The target is a peptidylprolyl isomerase from Hemiptera, or possibly one domain of it. Its binding site is a patch of strands and loops where aromatic and aliphatic side chains lie among polar and charged ones.

Target sequence: MIQVCKLLYHDRIKSNWFNIINYTKKSFHFKSCEFKDFKTTNNIASSKKKTLEGGVIIQDLKVGIGAMAKNGKQVSVYYTGYLKGSNKIFDSITQSNGFQFKLGRGEVIKGWDVGVVGMKVGGKRIITCPPDSAYGSKGSPPNIPPNSTLIFDIEMIGIK

The binder is a nanobody of 116 residues, with this starting sequence: EVKLVESGGGLVQPGGSLRLSCAASGSISNFLRMGWYRQTPGKQRDLVADIGHGGMTNYGDSVKGRFTISRDNTKNTVYLQMNSLKPEDTAVYYCYGLTFAGKEYWGQGTQVTVSS

Predicted structure:
Amino acid sequence: MIQVCKLLYHDRIKSNWFNIINYTKKSFHFKSCEFKDFKTTNNIASSKKKTLEGGVIIQDLKVGIGAMAKNGKQVSVYYTGYLKGSNKIFDSITQSNGFQFKLGRGEVIKGWDVGVVGMKVGGKRIITCPPDSAYGSKGSPPNIPPNSTLIFDIEMIGIK
Amino acid sequence: EVKLVESGGGLVQPGGSLRLSCAASGSISNFLRMGWYRQTPGKQRDLVADIGHGGMTNYGDSVKGRFTISRDNTKNTVYLQMNSLKPEDTAVYYCYGLTFAGKEYWGQGTQVTVSS
Repeated sequence: MIQVCKLLYHDRIKSNWFNIINYTKKSFHFKSCEFKDFKTTNNIASSKKKTLEGGVIIQDLKVGIGAMAKNGKQVSVYYTGYLKGSNKIFDSITQSNGFQFKLGRGEVIKGWDVGVVGMKVGGKRIITCPPDSAYGSKGSPPNIPPNSTLIFDIEMIGIK
Repeated sequence: EVKLVESGGGLVQPGGSLRLSCAASGSISNFLRMGWYRQTPGKQRDLVADIGHGGMTNYGDSVKGRFTISRDNTKNTVYLQMNSLKPEDTAVYYCYGLTFAGKEYWGQGTQVTVSS
């Protein structure tokens, strides 16, 4: 009898950066559990980071379902934005209708127009935007210093 | 074309209150941050308060506890309630907006004078 034990996925959304990484919970070997309990969802081996145009880096934490966000679509997202390094949050919307914009049309920083492409509803992605794909050498002091790299936790909540 | 239009400035006695409003004209609905800076003659503009699209606020140290910023995203309007005004609050107050695309807009400024 082969048991499969699954690492319990303990989802702590914001803390999950570290959770995803930490967990190599030991790859579980034999037994695999029938009692099955599935237990530990394997640590979440972090998904690979991908580097896109403009130096934008994406990392999917959760893949959504359904159609993909493509240039020209109207999308709705939850987001939290913070400064790389200090991790100070400069803005966040995580409730209600979120923030809506038309993808690929320059309504947002380049890092978003590049980095949101391919997400599906329910997906969660981290998007790292170097200054040239964000607010550049000017920034927007005091909240966004000059030459800031920004990190965004993005959740896709709607695609039309 | 987008313009920021301030209102609500004026003359007030120490200890008094004023409420500033700033509305974006045009079709912009996507300011990442809106807020207020002030400038006295011979000095640089200083942050008074700003507020993000999601409601996160920042205040200059000299106004914390006395000023309150708020925002109506459906109208692209930001408000500054100024209580317990002091002569040191006398300045030109400029509305400020940063779009999600990184473009900055400034209003023409409105004078606030606190004097007995």

Both chains are numbered sequentially, not by an antibody scheme. All structures and changes in binding described here are computed predictions, not laboratory measurements.

Problem: The binder's L98, in CDR3, rests against the target's Y135 and S140. What does L98Q do?

Solution: Predicted affinity is about the same, so the starting design stays. Glutamine hydrogen-bonds to S140 and the G139 backbone, but the binder's R33 and D50 lose touch with the target's N143, and its H53 loses a backbone hydrogen bond to D91. Gains and losses may cancel.

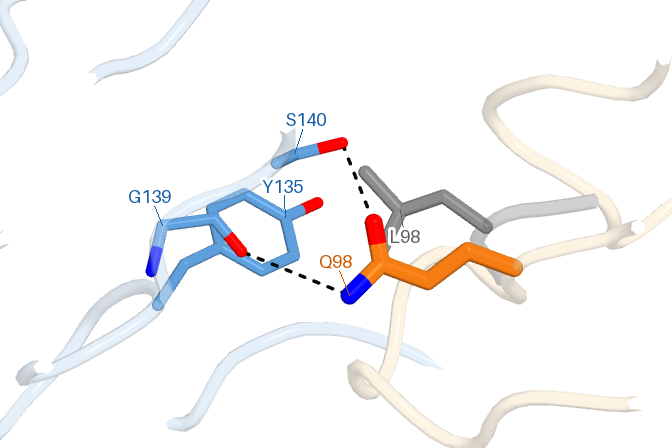
L98Q beside the target's Y135, G139 and S140, with the old side chain gray, the new one orange and target residues blue. Here and below, any dashes link polar atoms that lie close in one sampled model; the description keeps to bonds found in a majority of the models.

Problem: A101, in the binder's CDR3, touches the target's V108. How does A101Y fare?

Solution: This variant is a poorer predicted binder and is dropped. Tyrosine reaches the target's G106 and E107 as well as V108, but its ring may be too bulky to sit comfortably against this loop.

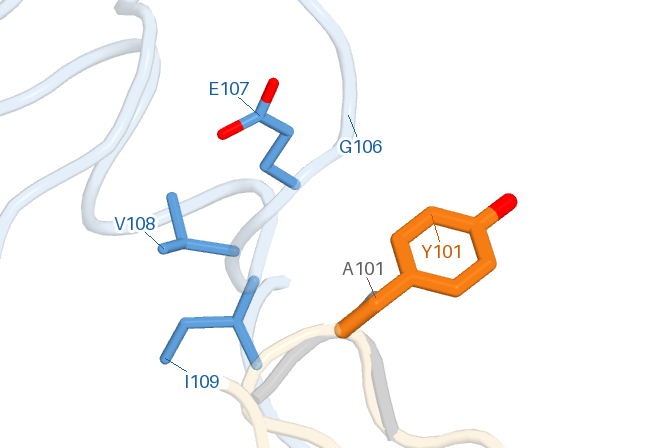
A101Y with the target's G106, E107, V108 and I109.

Problem: The backbone of the binder's G54, in CDR2, hydrogen-bonds to the target's D91. What follows from G54L?

Solution: Predicted affinity is much lower, and the replacement is discarded. The variant has no reliable docked position. Glycine fits tight spaces and adopts backbone angles that other residues resist, and either property could matter here.

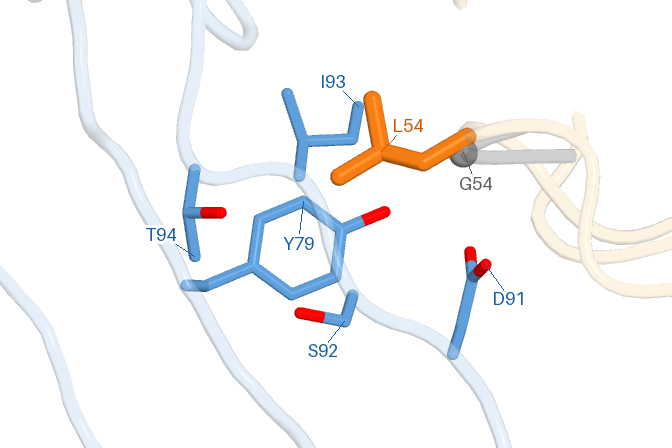
G54L laid onto the earlier design's pose, near the target's D91, S92 and I93.

Problem: D50, in the binder's CDR2, hydrogen-bonds to the target's N143. How does D50E compare?

Solution: It is a far poorer predicted binder and is not kept. Its placement on the target becomes uncertain. The charge is unchanged, so the extra length probably crowds or misaligns neighbouring groups.

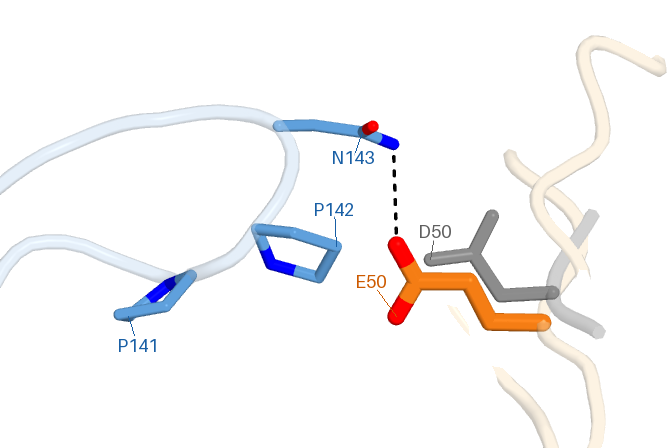
D50E with the target's P141, P142 and N143.

Problem: The binder's Y96, at the base of CDR3, hydrogen-bonds to the target's S140. What is the effect of Y96E?

Solution: Predicted affinity is lower, so tyrosine stays. Glutamate makes no consistent contact with the target. It may be too short to reach S140, and it also puts a charge where a ring could have supported the binder's loop.

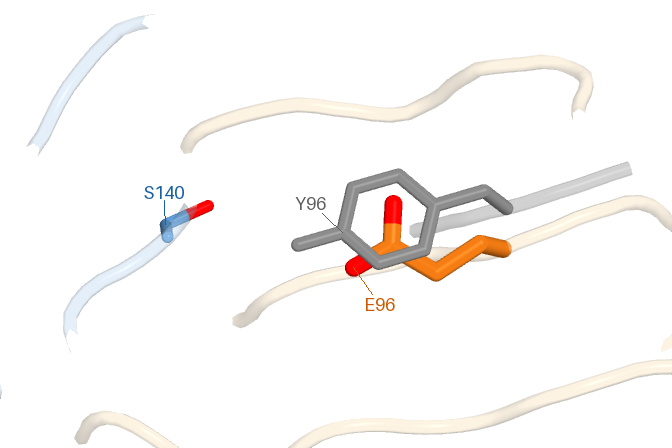
Y96E with the target's S140.

Problem: F100, in the binder's CDR3, nestles among the target's Y79, F99 and V108, while its backbone hydrogen-bonds to I109 and Y135. What happens with F100N?

Solution: The variant is dropped because its predicted affinity is much lower. No dependable binding arrangement emerges. A small polar amide is presumably a poor substitute for a ring in this hydrophobic pocket.

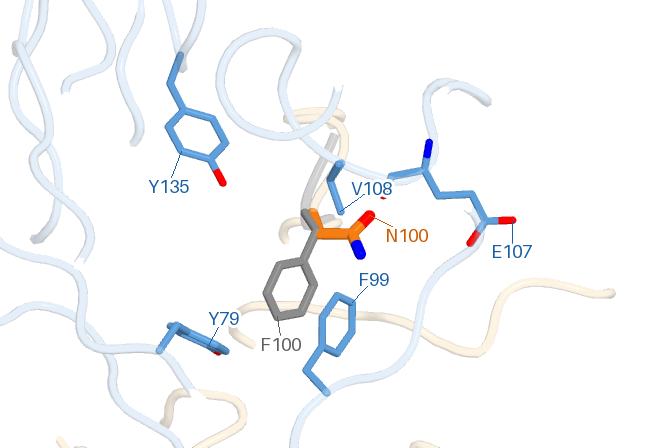
F100N laid onto the earlier design's pose, among the target's Y79, F99, V108 and Y135.

Problem: What does G54Y do at the CDR2 glycine whose backbone bonds to the target's D91?

Solution: It gives a far poorer predicted binder, and glycine remains. As with leucine, the complex cannot be modelled with confidence. An aliphatic and an aromatic side chain faring alike suggests a limit on space or backbone shape.

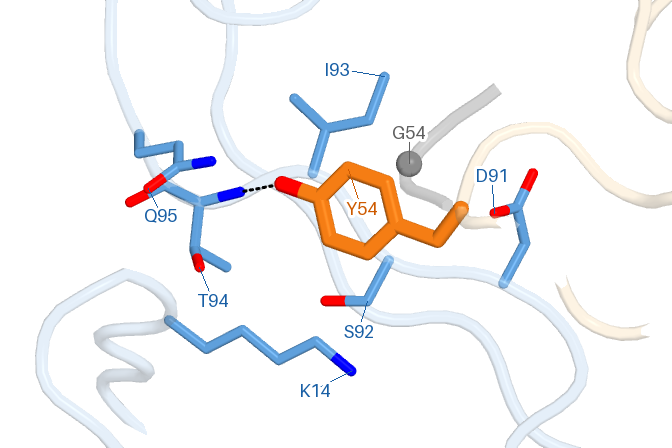
G54Y with the target's D91, S92, I93 and T94.

Problem: The binder's F100 sits against the target's Y79, F99 and V108. How does F100I perform there?

Solution: Predicted affinity is far lower, and the variant is set aside. Its position on the target is unresolved. Taken with the asparagine result, this suggests that hydrophobicity alone is not enough and that the pocket suits a large, flat ring.

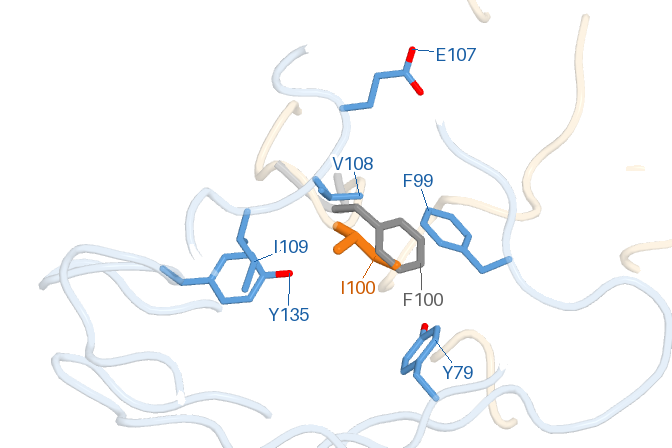
F100I with the target's Y79, F99, V108 and Y135.

Problem: L32, in the binder's CDR1, lies against the target's D91 and Y135. What comes of L32R?

Solution: Predicted affinity is higher, and this becomes the best design so far. Arginine forms a salt bridge with D91 and hydrogen bonds to Y135 and S140, probably suiting these polar groups better than leucine can. The binder's R33 also pairs with D91, giving up F90 and N143. Its N58 gains contact with the target's P142, while its D50 lets go of N143.

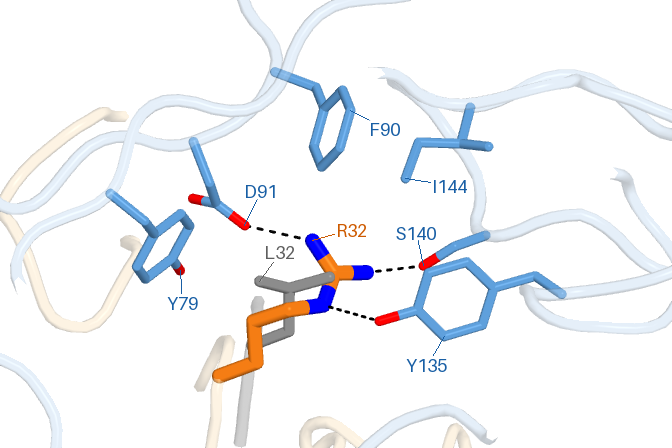
L32R with the target's D91, Y135 and S140.

Problem: In the design carrying L32R, what does A101H do to the CDR3 alanine that touches the target's V108?

Solution: The result is a much poorer predicted binder, so alanine stays. Histidine touches the target's E107 and V108, and those contacts alone do not explain so large a drop. Since tyrosine also does poorly, there may be little room for a ring.

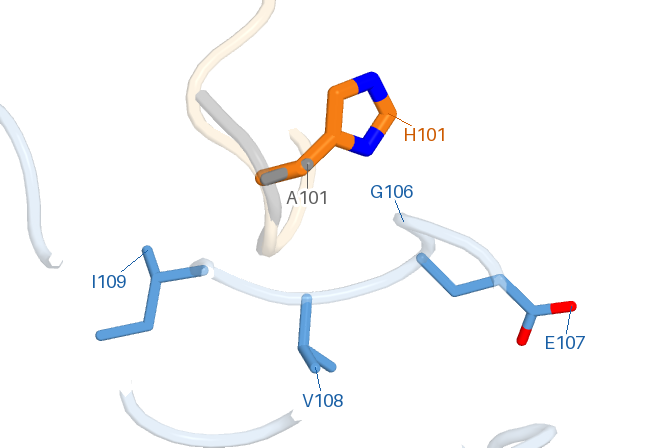
A101H with the target's G106, E107, V108 and I109.

Problem: With L32R in place, the binder's L98 only grazes the target's S140. What does L98Q do in this setting?

Solution: It is a better predicted binder, making L32R+L98Q the best design so far. Glutamine hydrogen-bonds to S140, and the binder's F100 gains a backbone hydrogen bond with the target's I109. In the starting design, leucine had more contact to give up, which may be why the same replacement made no difference there.

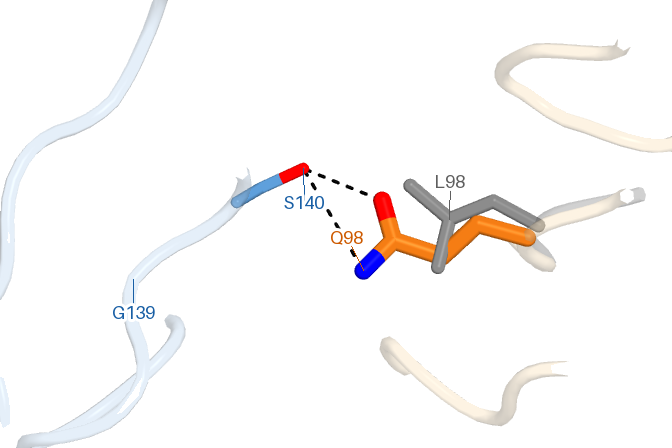
L98Q with the target's G139 and S140.

Problem: M56, in the binder's CDR2, lies along the target's I89, F90 and D91. How does M56H turn out?

Solution: Predicted affinity is much lower, and methionine is retained. Histidine merely brushes the target's S92. The binder's R33 loses its salt bridge to D91, although Q98 settles closer against S140. A rigid, polar ring probably cannot follow this strand as flexible methionine does.

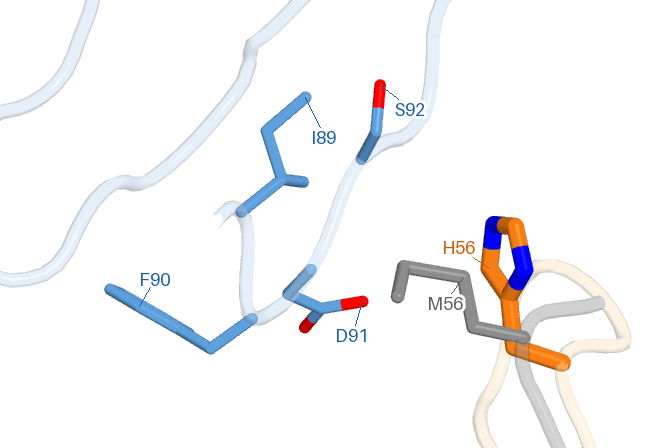
M56H with the target's I89, F90, D91 and S92.

Problem: The binder's G52, in CDR2, has no lasting contact with the target. What does G52L change?

Solution: Predicted affinity is higher, and G52L joins L32R+L98Q in the best design so far. Leucine leans against the target's D91, plausibly filling a gap. The binder's R33 trades its D91 salt bridge for a hydrogen bond to the P141 backbone, and M56 loses contact with I89 and D91, so those contacts appear dispensable in this design.

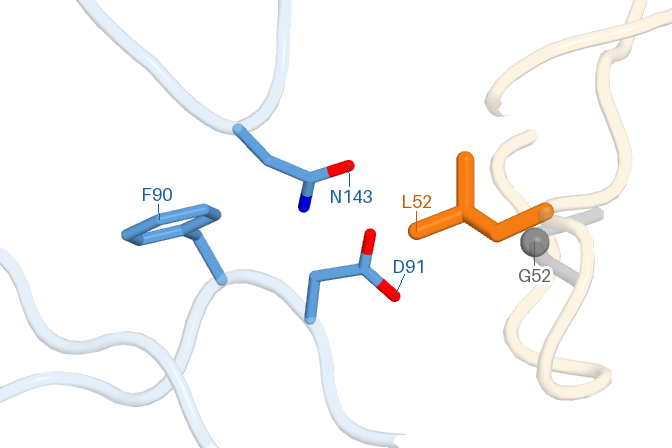
G52L with the target's F90, D91 and N143.

Problem: The binder's R32 lies against the target's D91, forms a salt bridge with it and hydrogen-bonds to Y135 and S140. What results from R32K?

Solution: This is a far poorer predicted binder, so arginine is kept. Lysine touches Y135 and still bonds to S140, but loses the salt bridge and the Y135 hydrogen bond. Positive charge alone seems insufficient, as spanning these partners likely takes arginine's broad guanidinium group.

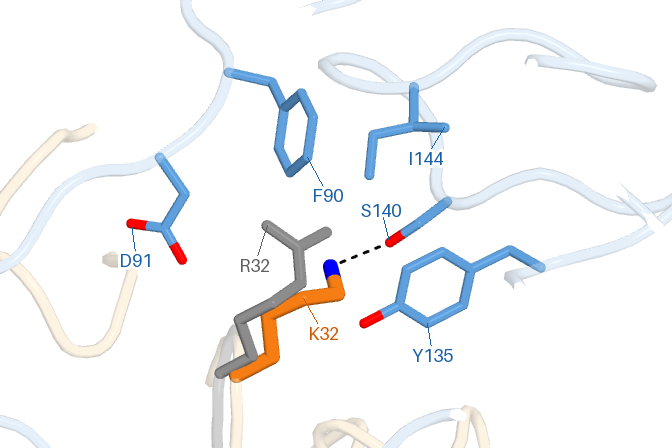
R32K with the target's D91, Y135 and S140.

Problem: L52, in the binder's CDR2, rests on the target's D91. Where does L52F lead?

Solution: It leads to much lower predicted affinity and is not carried forward. Phenylalanine touches both D91 and N143, and the binder's R33 gains a hydrogen bond to S140. These added contacts do not account for the decline, but the ring may overfill a space that leucine fits.

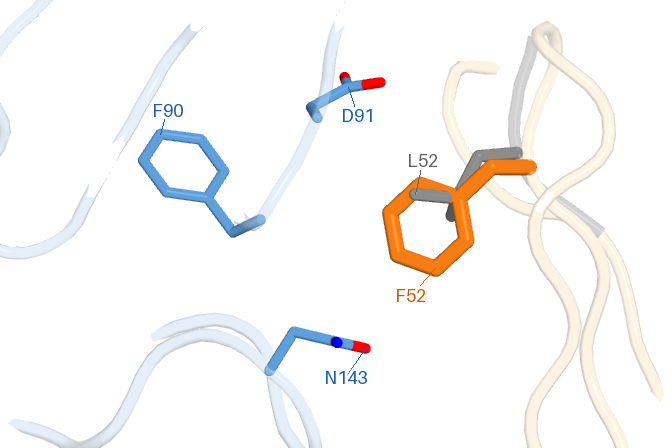
L52F with the target's F90, D91 and N143.

The best design overall is L32R+G52L+L98Q, a far better predicted binder than the start, with a confidently modelled interface.

Final sequence: EVKLVESGGGLVQPGGSLRLSCAASGSISNFRRMGWYRQTPGKQRDLVADILHGGMTNYGDSVKGRFTISRDNTKNTVYLQMNSLKPEDTAVYYCYGQTFAGKEYWGQGTQVTVSS

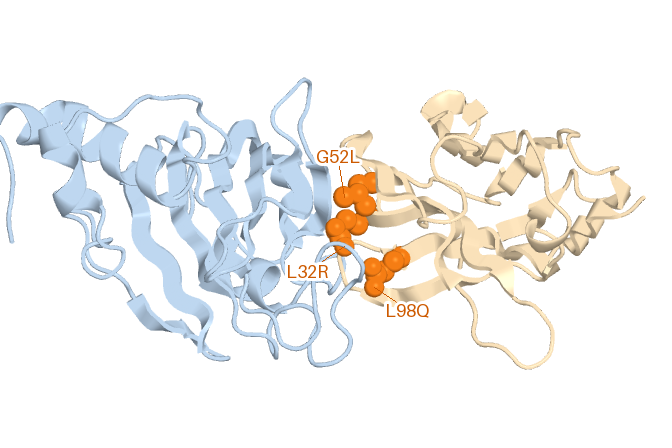
The whole final complex, with the target pale blue, the binder pale orange and side chains that differ from the start as orange spheres.

The predictions favor a binder that fills this target's hydrophobic pocket and pairs with the polar groups nearby. Phenylalanine at binder position 100 occupies the pocket formed by Y79, F99 and V108, and the backbone at positions 100 and 101 bonds to I109, Y135 and E107. Arginine at 32 links the target's D91, Y135 and S140, and alongside it glutamine at 98 supplies another bond to S140. In CDR2, the preference is for medium-sized hydrophobic side chains, with leucine at 52 against D91 and methionine at 56 against F90.

Further contacts join the binder's R33, L47 and N58 to the target's P141 to N143 stretch, its H53 to I93, and its E104 to K138, though no variant tests these positions.

The predictions also favor keeping aspartate at binder position 50, glycine at 54, tyrosine at 96 and alanine at 101. They argue against bulk at 54, rings at 52, 56 or 101, glutamate at 96, and asparagine or isoleucine at 100. Even the conservative replacements D50E and R32K sharply lower predicted affinity, so a side chain's length and shape appear to matter here even when its charge is preserved.